Side-chain replacements in a minibinder against a Legionellaceae cupin type-2 domain-containing protein

The starting design was a 76-residue, three-helix minibinder that rested its second and third helices against a cupin type-2 domain-containing protein from Legionellaceae. Nothing was assayed; all structures and effects on binding were predicted by a model.

Target sequence: MKTNGIKIAFISTLLASSLISPSLFASSKETTVNNKINATISHKVFEMAKKNENWKLALVTGKDAQVVFMNITPKTNPNNEIGLETHKFDQVIFVVEGQAKSVLNGKKSTVTAGDMIFIPQGVPHNFINLNVKKPFKIISVYSATDIPENVAYKQKSDTPKD

Starting binder: GLDKYPEPERIRIVQQAVAEMRNGPAAELQGADFFARQLQTNLDRLAKAPGDPAKRAATFRQLDAYLETYARVRED

Residues belong to the binder unless assigned to the target. On helix 2, F34 lay against target strand residues L57 and L59, and F35 against target M48. On helix 3, Q62 and Y66 hydrogen-bonded to the backbone of target A152 and V151, respectively, while D64, E68 and R72 formed salt bridges. Each candidate was made from, and compared with, the best design so far, called the parent.

Candidate 1, Y5E/R61H, changed a loop tyrosine with no stable target contact and a helix 3 arginine that grazed target K154. It was predicted to grip about as firmly as the parent and was not kept. In a shifted pose, H61 met target K154 and hydrogen-bonded to target D158, perhaps offsetting the loss of R72's backbone hydrogen bond to target K51.

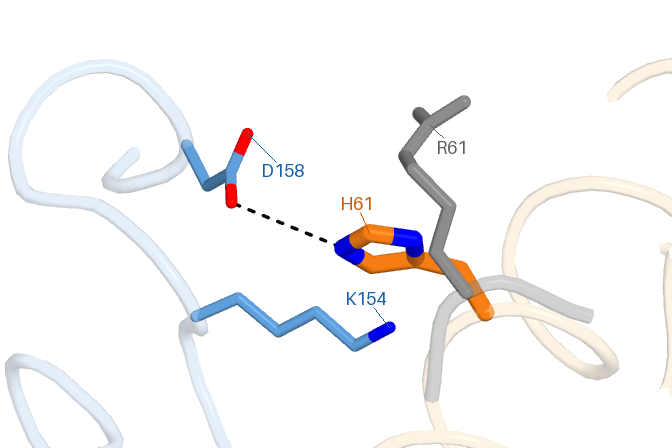
R61H beside target K154 and D158, with the old side chain gray, the new one orange and target residues blue. Throughout, dashed lines are the polar contacts of just the one model drawn; the text goes by what most predictions agree on, which may be fewer bonds.

L29V/Y70R replaced a loop residue and a helix 3 residue, neither steadily touching the target. The pair appeared inconsequential for predicted binding. The pose moved, but neither new side chain found a partner, which probably explained the tolerance.

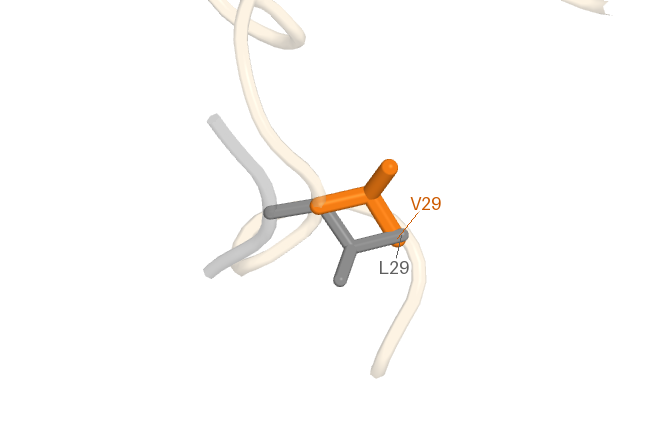
L29V, with the old binder superposed on the new pose and no target residue near enough to draw.

R72V removed the helix 3 arginine that formed a salt bridge with target E53 and a backbone hydrogen bond to target K51. In the model, this compromised binding. No reliable pose emerged, but valine cannot pair with glutamate, so the missing charge was a plausible cause.

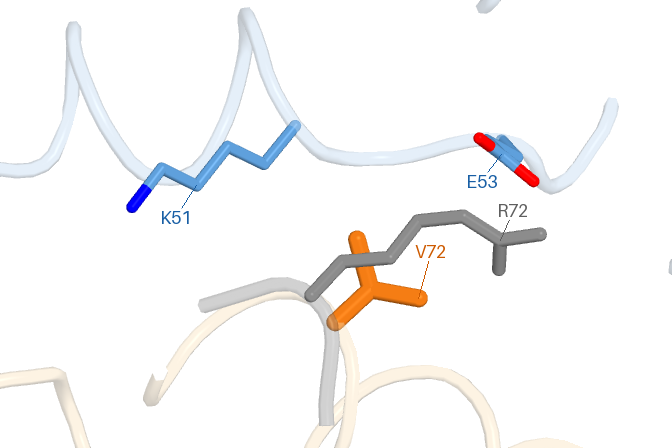
R72V with target K51 and E53.

L29F/R74H enlarged the unengaged loop leucine and replaced a helix 3 arginine lying against target K7. The predicted grip was weaker than the parent's. The pose was too uncertain to interpret, and neither replacement could be blamed alone.

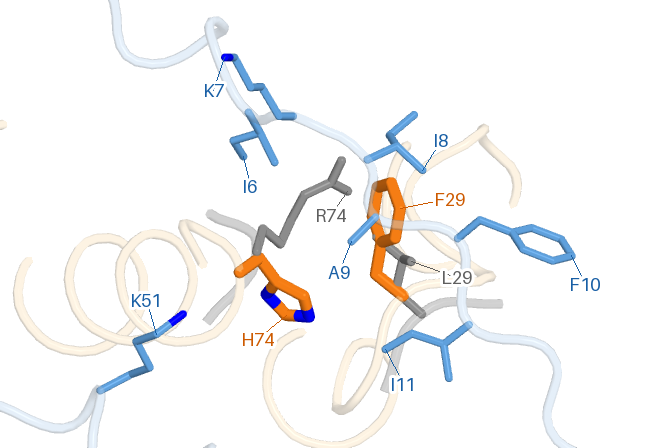
L29F/R74H superposed on the parent's pose, with target I6 through I11 and K51.

I13L exchanged a helix 1 residue that had no lasting target contact for its isomer. It appeared immaterial to modelled binding. Although the pose shifted, leucine likewise stayed off the interface.

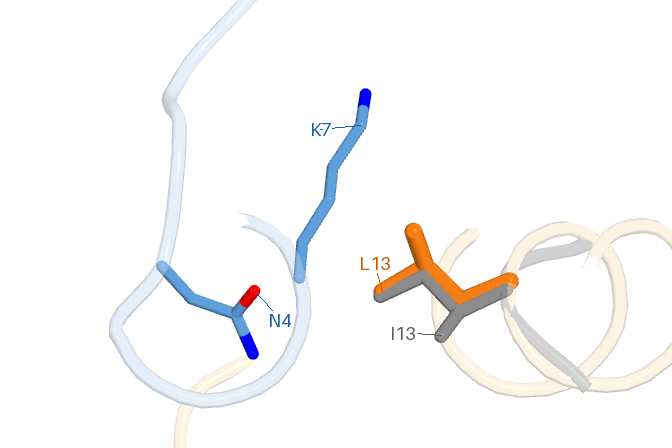
I13L near target N4 and K7, with the old binder superposed on the new pose.

F35V/Q62I altered the phenylalanine on target M48 and the glutamine that lay on target V151 and A152, hydrogen-bonding to the latter's backbone. Computed binding suffered, and the candidate could not be placed reliably. Less hydrophobic coverage, the loss of a polar side chain, or both may have been responsible.

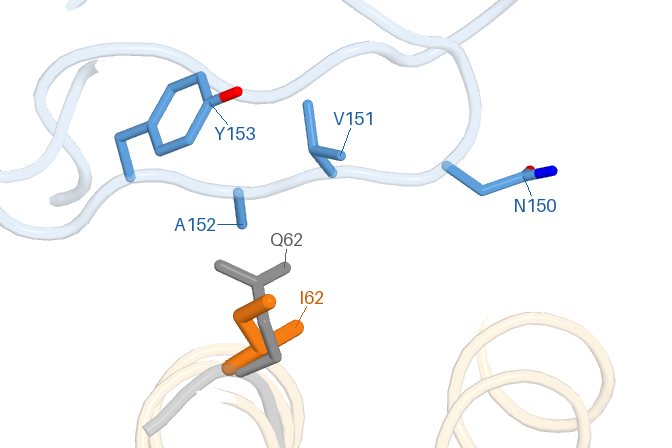
Q62I superposed on the parent's pose, with target N150 through Y153.

F34L/Q38A shortened two helix 2 residues: the phenylalanine on target L57 and L59, and a glutamine hydrogen-bonded to target N150. This candidate was predicted to grip far more firmly and became the parent. L34 settled on target L59 and V60, and A38 on target N150. As the binder shifted, Q16 reached target L15, and R22 and R37 hydrogen-bonded to target N35, although R72 lost its backbone bond to target K51. The smaller side chains probably let helix 2 seat better.

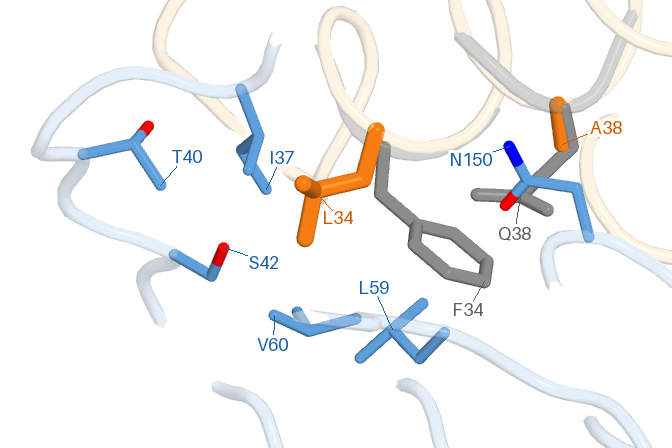
F34L/Q38A with target L59, V60 and N150, the old binder superposed on the new pose.

Q16Y/A38Y put tyrosines at the helix 1 contact with target L15 and the helix 2 contact with target N150. The pair appeared highly detrimental to predicted binding. Y16 touched target L14, L15 and F25, and Y38 hydrogen-bonded to the backbone of target L59. However, L34 lost its packing and R22 its hydrogen bond, suggesting that added bulk displaced more useful contacts.

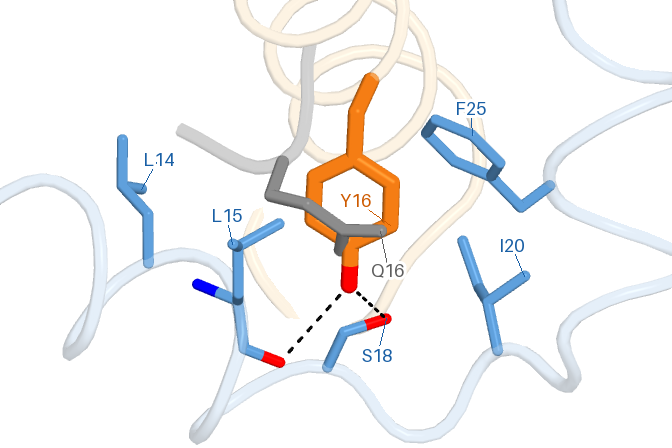
Q16Y with target L14, L15 and F25.

A26L/R74N changed a loop alanine without a steady partner and the arginine that now rested on target F10. In the model, binding improved, and both replacements were carried forward. L26 met target I11 and N74 met target I8. The shifted pose brought Y5 to target S17 and both P25 and L29 to target K7, while Q16 left target L15. Added hydrophobic contact may have helped, but neither replacement was tested alone.

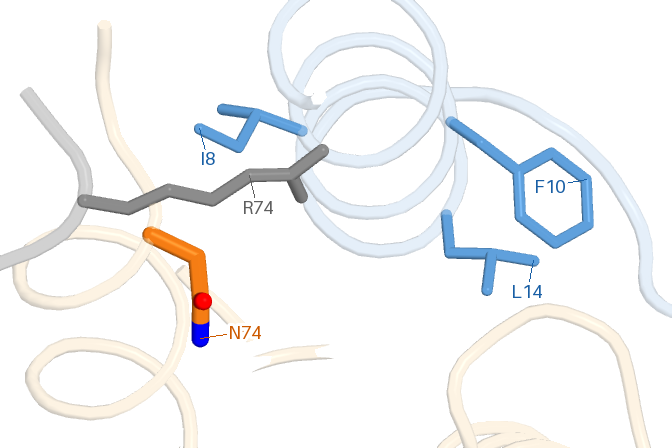
R74N with target I8, F10 and L14.

E20P/R22P replaced two helix 1 residues, the first touching target F10 and the second hydrogen-bonded to target N35. The predicted grip was far weaker. Neither proline engaged the target, the pose moved, and R37 lost its hydrogen bonds to target N35 and K36. Proline lacks the amide hydrogen that helices use, so helix 1 was probably distorted.

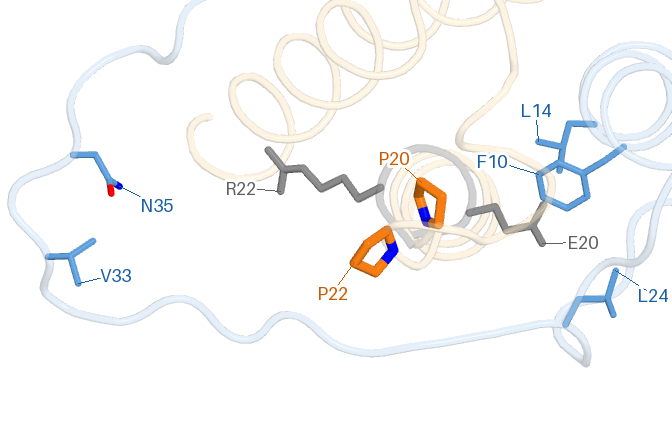
E20P/R22P with target F10, V33 and N35.

I13L/L34F changed the isoleucine, by now against target I20, and the leucine on target L59 and V60. The combination appeared harmful to computed binding. L13 met target L14, and F34 added target T40, I41 and S42, while D64 lost its salt bridge to target K154. The ring may have fitted less well despite its wider reach, although position 13 could now also have contributed.

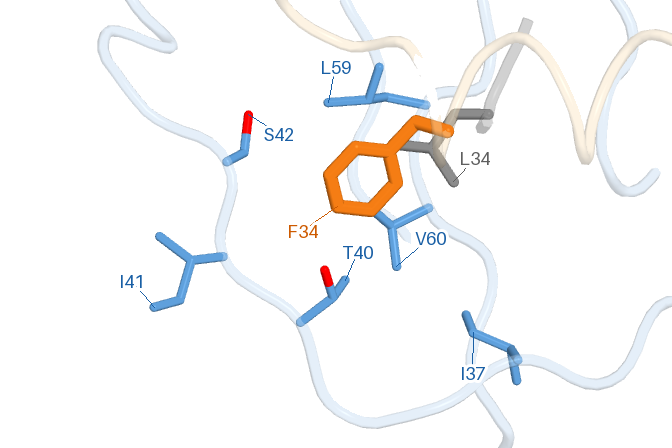
L34F with target T40, I41, S42, L59 and V60.

Y70F removed the hydroxyl from a helix 3 tyrosine now lying on target I11. The model indicated a roughly neutral effect, and the parent stayed. In a shifted pose, F70 and A71 met target F10 and E75 paired with target K51, possibly balancing contacts lost by Y5, P25 and L26.

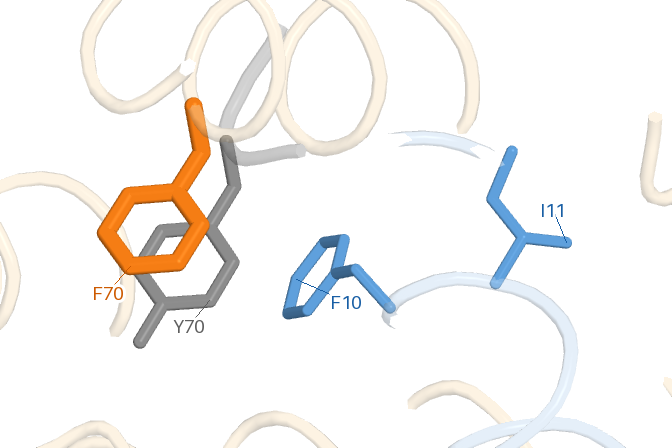
Y70F with target F10 and I11.

A38L enlarged the alanine facing target N150. The resulting binder was expected to grip far less firmly. Leucine still touched target N150, but the pose shifted and Y5, R22 and P25 lost hydrogen bonds. This single replacement suggested that the site had little room, consistent with the glutamine and tyrosine variants.

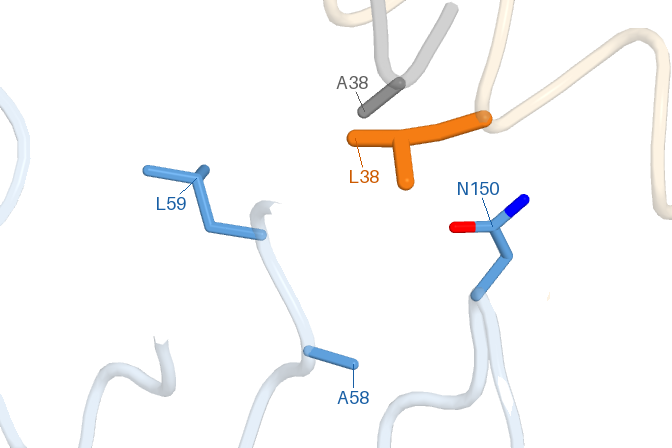
A38L with target A58, L59 and N150.

A71S added a hydroxyl to a helix 3 residue that brushed target I8 and I11. It appeared to matter little for predicted binding and was not retained. Serine only grazed target I8, as befits a peripheral position, and P25 lost its backbone bond to target K7 at no evident cost.

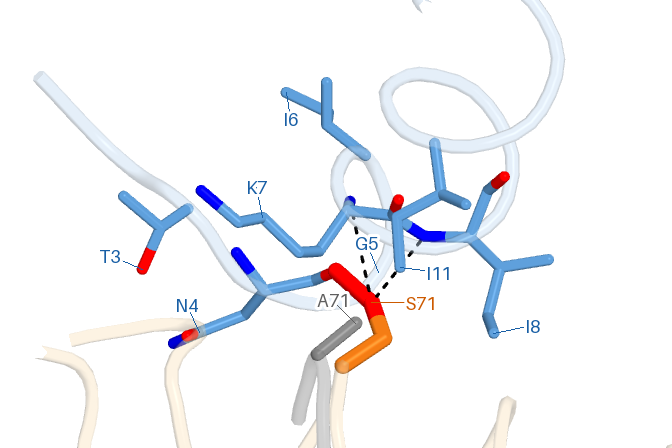
A71S with target T3 through I8 and I11.

G1M/A65Y enlarged the N-terminal glycine, which skimmed target L15, and a helix 3 alanine on target K154. Modelled binding was essentially unchanged, so the parent remained. M1 reached target I11 and Y65 covered target A152 and K154, but losses that included D64's salt bridge may have cancelled these gains.

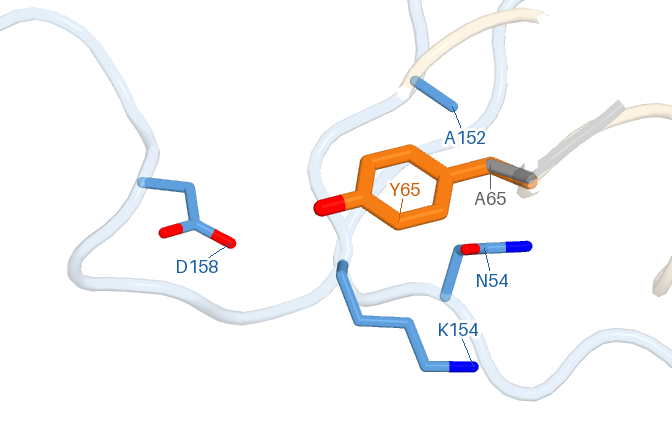
A65Y with target N54, A152, K154 and D158.

Q62S shortened the helix 3 glutamine that lay on target V151 and A152 and bonded to the latter's backbone. The candidate was predicted to grip more firmly and became the parent. Serine kept the hydrogen bond without the packing. R61 gained a salt bridge to target D158, Y66 a hydrogen bond to the backbone of target N150, and V73 contact with target K51. A shorter polar residue probably let helix 3 settle closer.

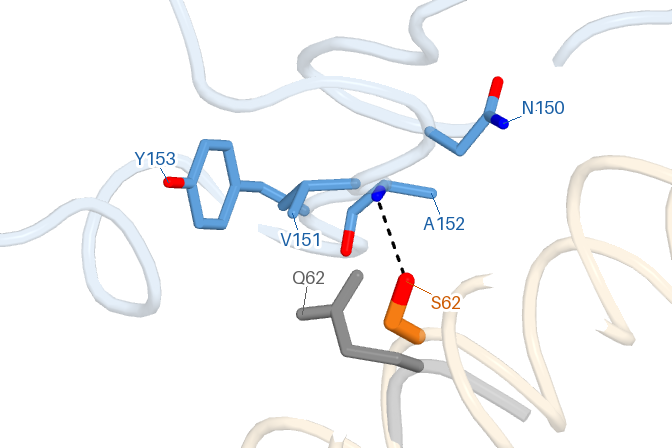
Q62S with target N150 through Y153.

L46K/R72Y replaced a helix 2 leucine in glancing contact with target E30 and the arginine that lay on target K51 and paired with target E53. The pair appeared severely detrimental to predicted binding. K46 found no partner, Y72 touched target E53 without a salt bridge, and Y66 lost its newly gained hydrogen bond. As with R72V, lost charge pairing was a likely cause, though L46K may have contributed.

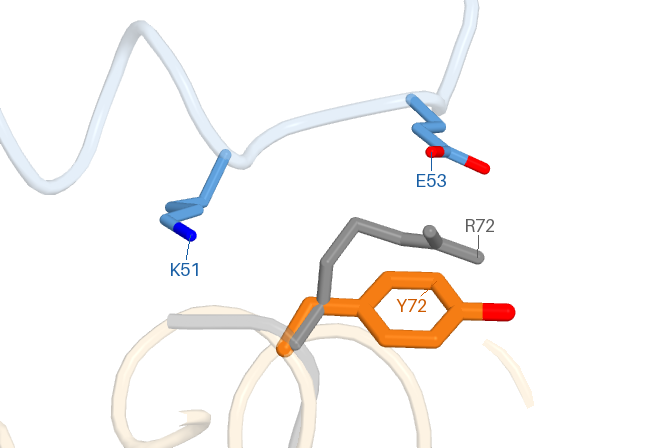
R72Y with target K51 and E53.

The best design overall carried A26L/F34L/Q38A/Q62S/R74N and was predicted, with a confidently modelled interface, to bind far better than the start.

Final binder: GLDKYPEPERIRIVQQAVAEMRNGPLAELQGADLFARALQTNLDRLAKAPGDPAKRAATFRSLDAYLETYARVNED

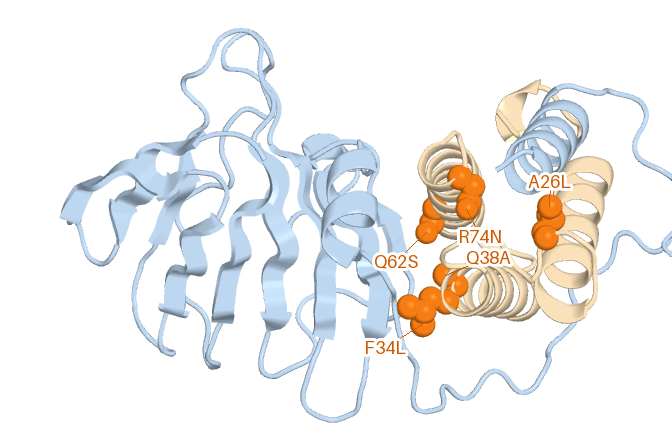
The final complex, with the target pale blue, the binder pale orange and side chains differing from the start as orange spheres.

Against this target, the predictions favored compact side chains facing target N150 through A152: alanine at 38, and a short hydrogen-bonding serine at 62 beside the extensively engaged Y66. They also favored arginine at 72, opposite target E53. The preferred design placed L34 on target L59 and V60, F35 on target M48, and L26 on target I11, although these hydrophobic positions were varied only in paired replacements. Around them, R22, R37 and T41 hydrogen-bonded to target N35, D64 and E68 paired with target K154, and R61 with target D158. The predictions disfavored bulk at 38, loss of the positive charge at 72, and prolines at 20 and 22 together, and they gave no reward for added contacts that came at the expense of these central ones.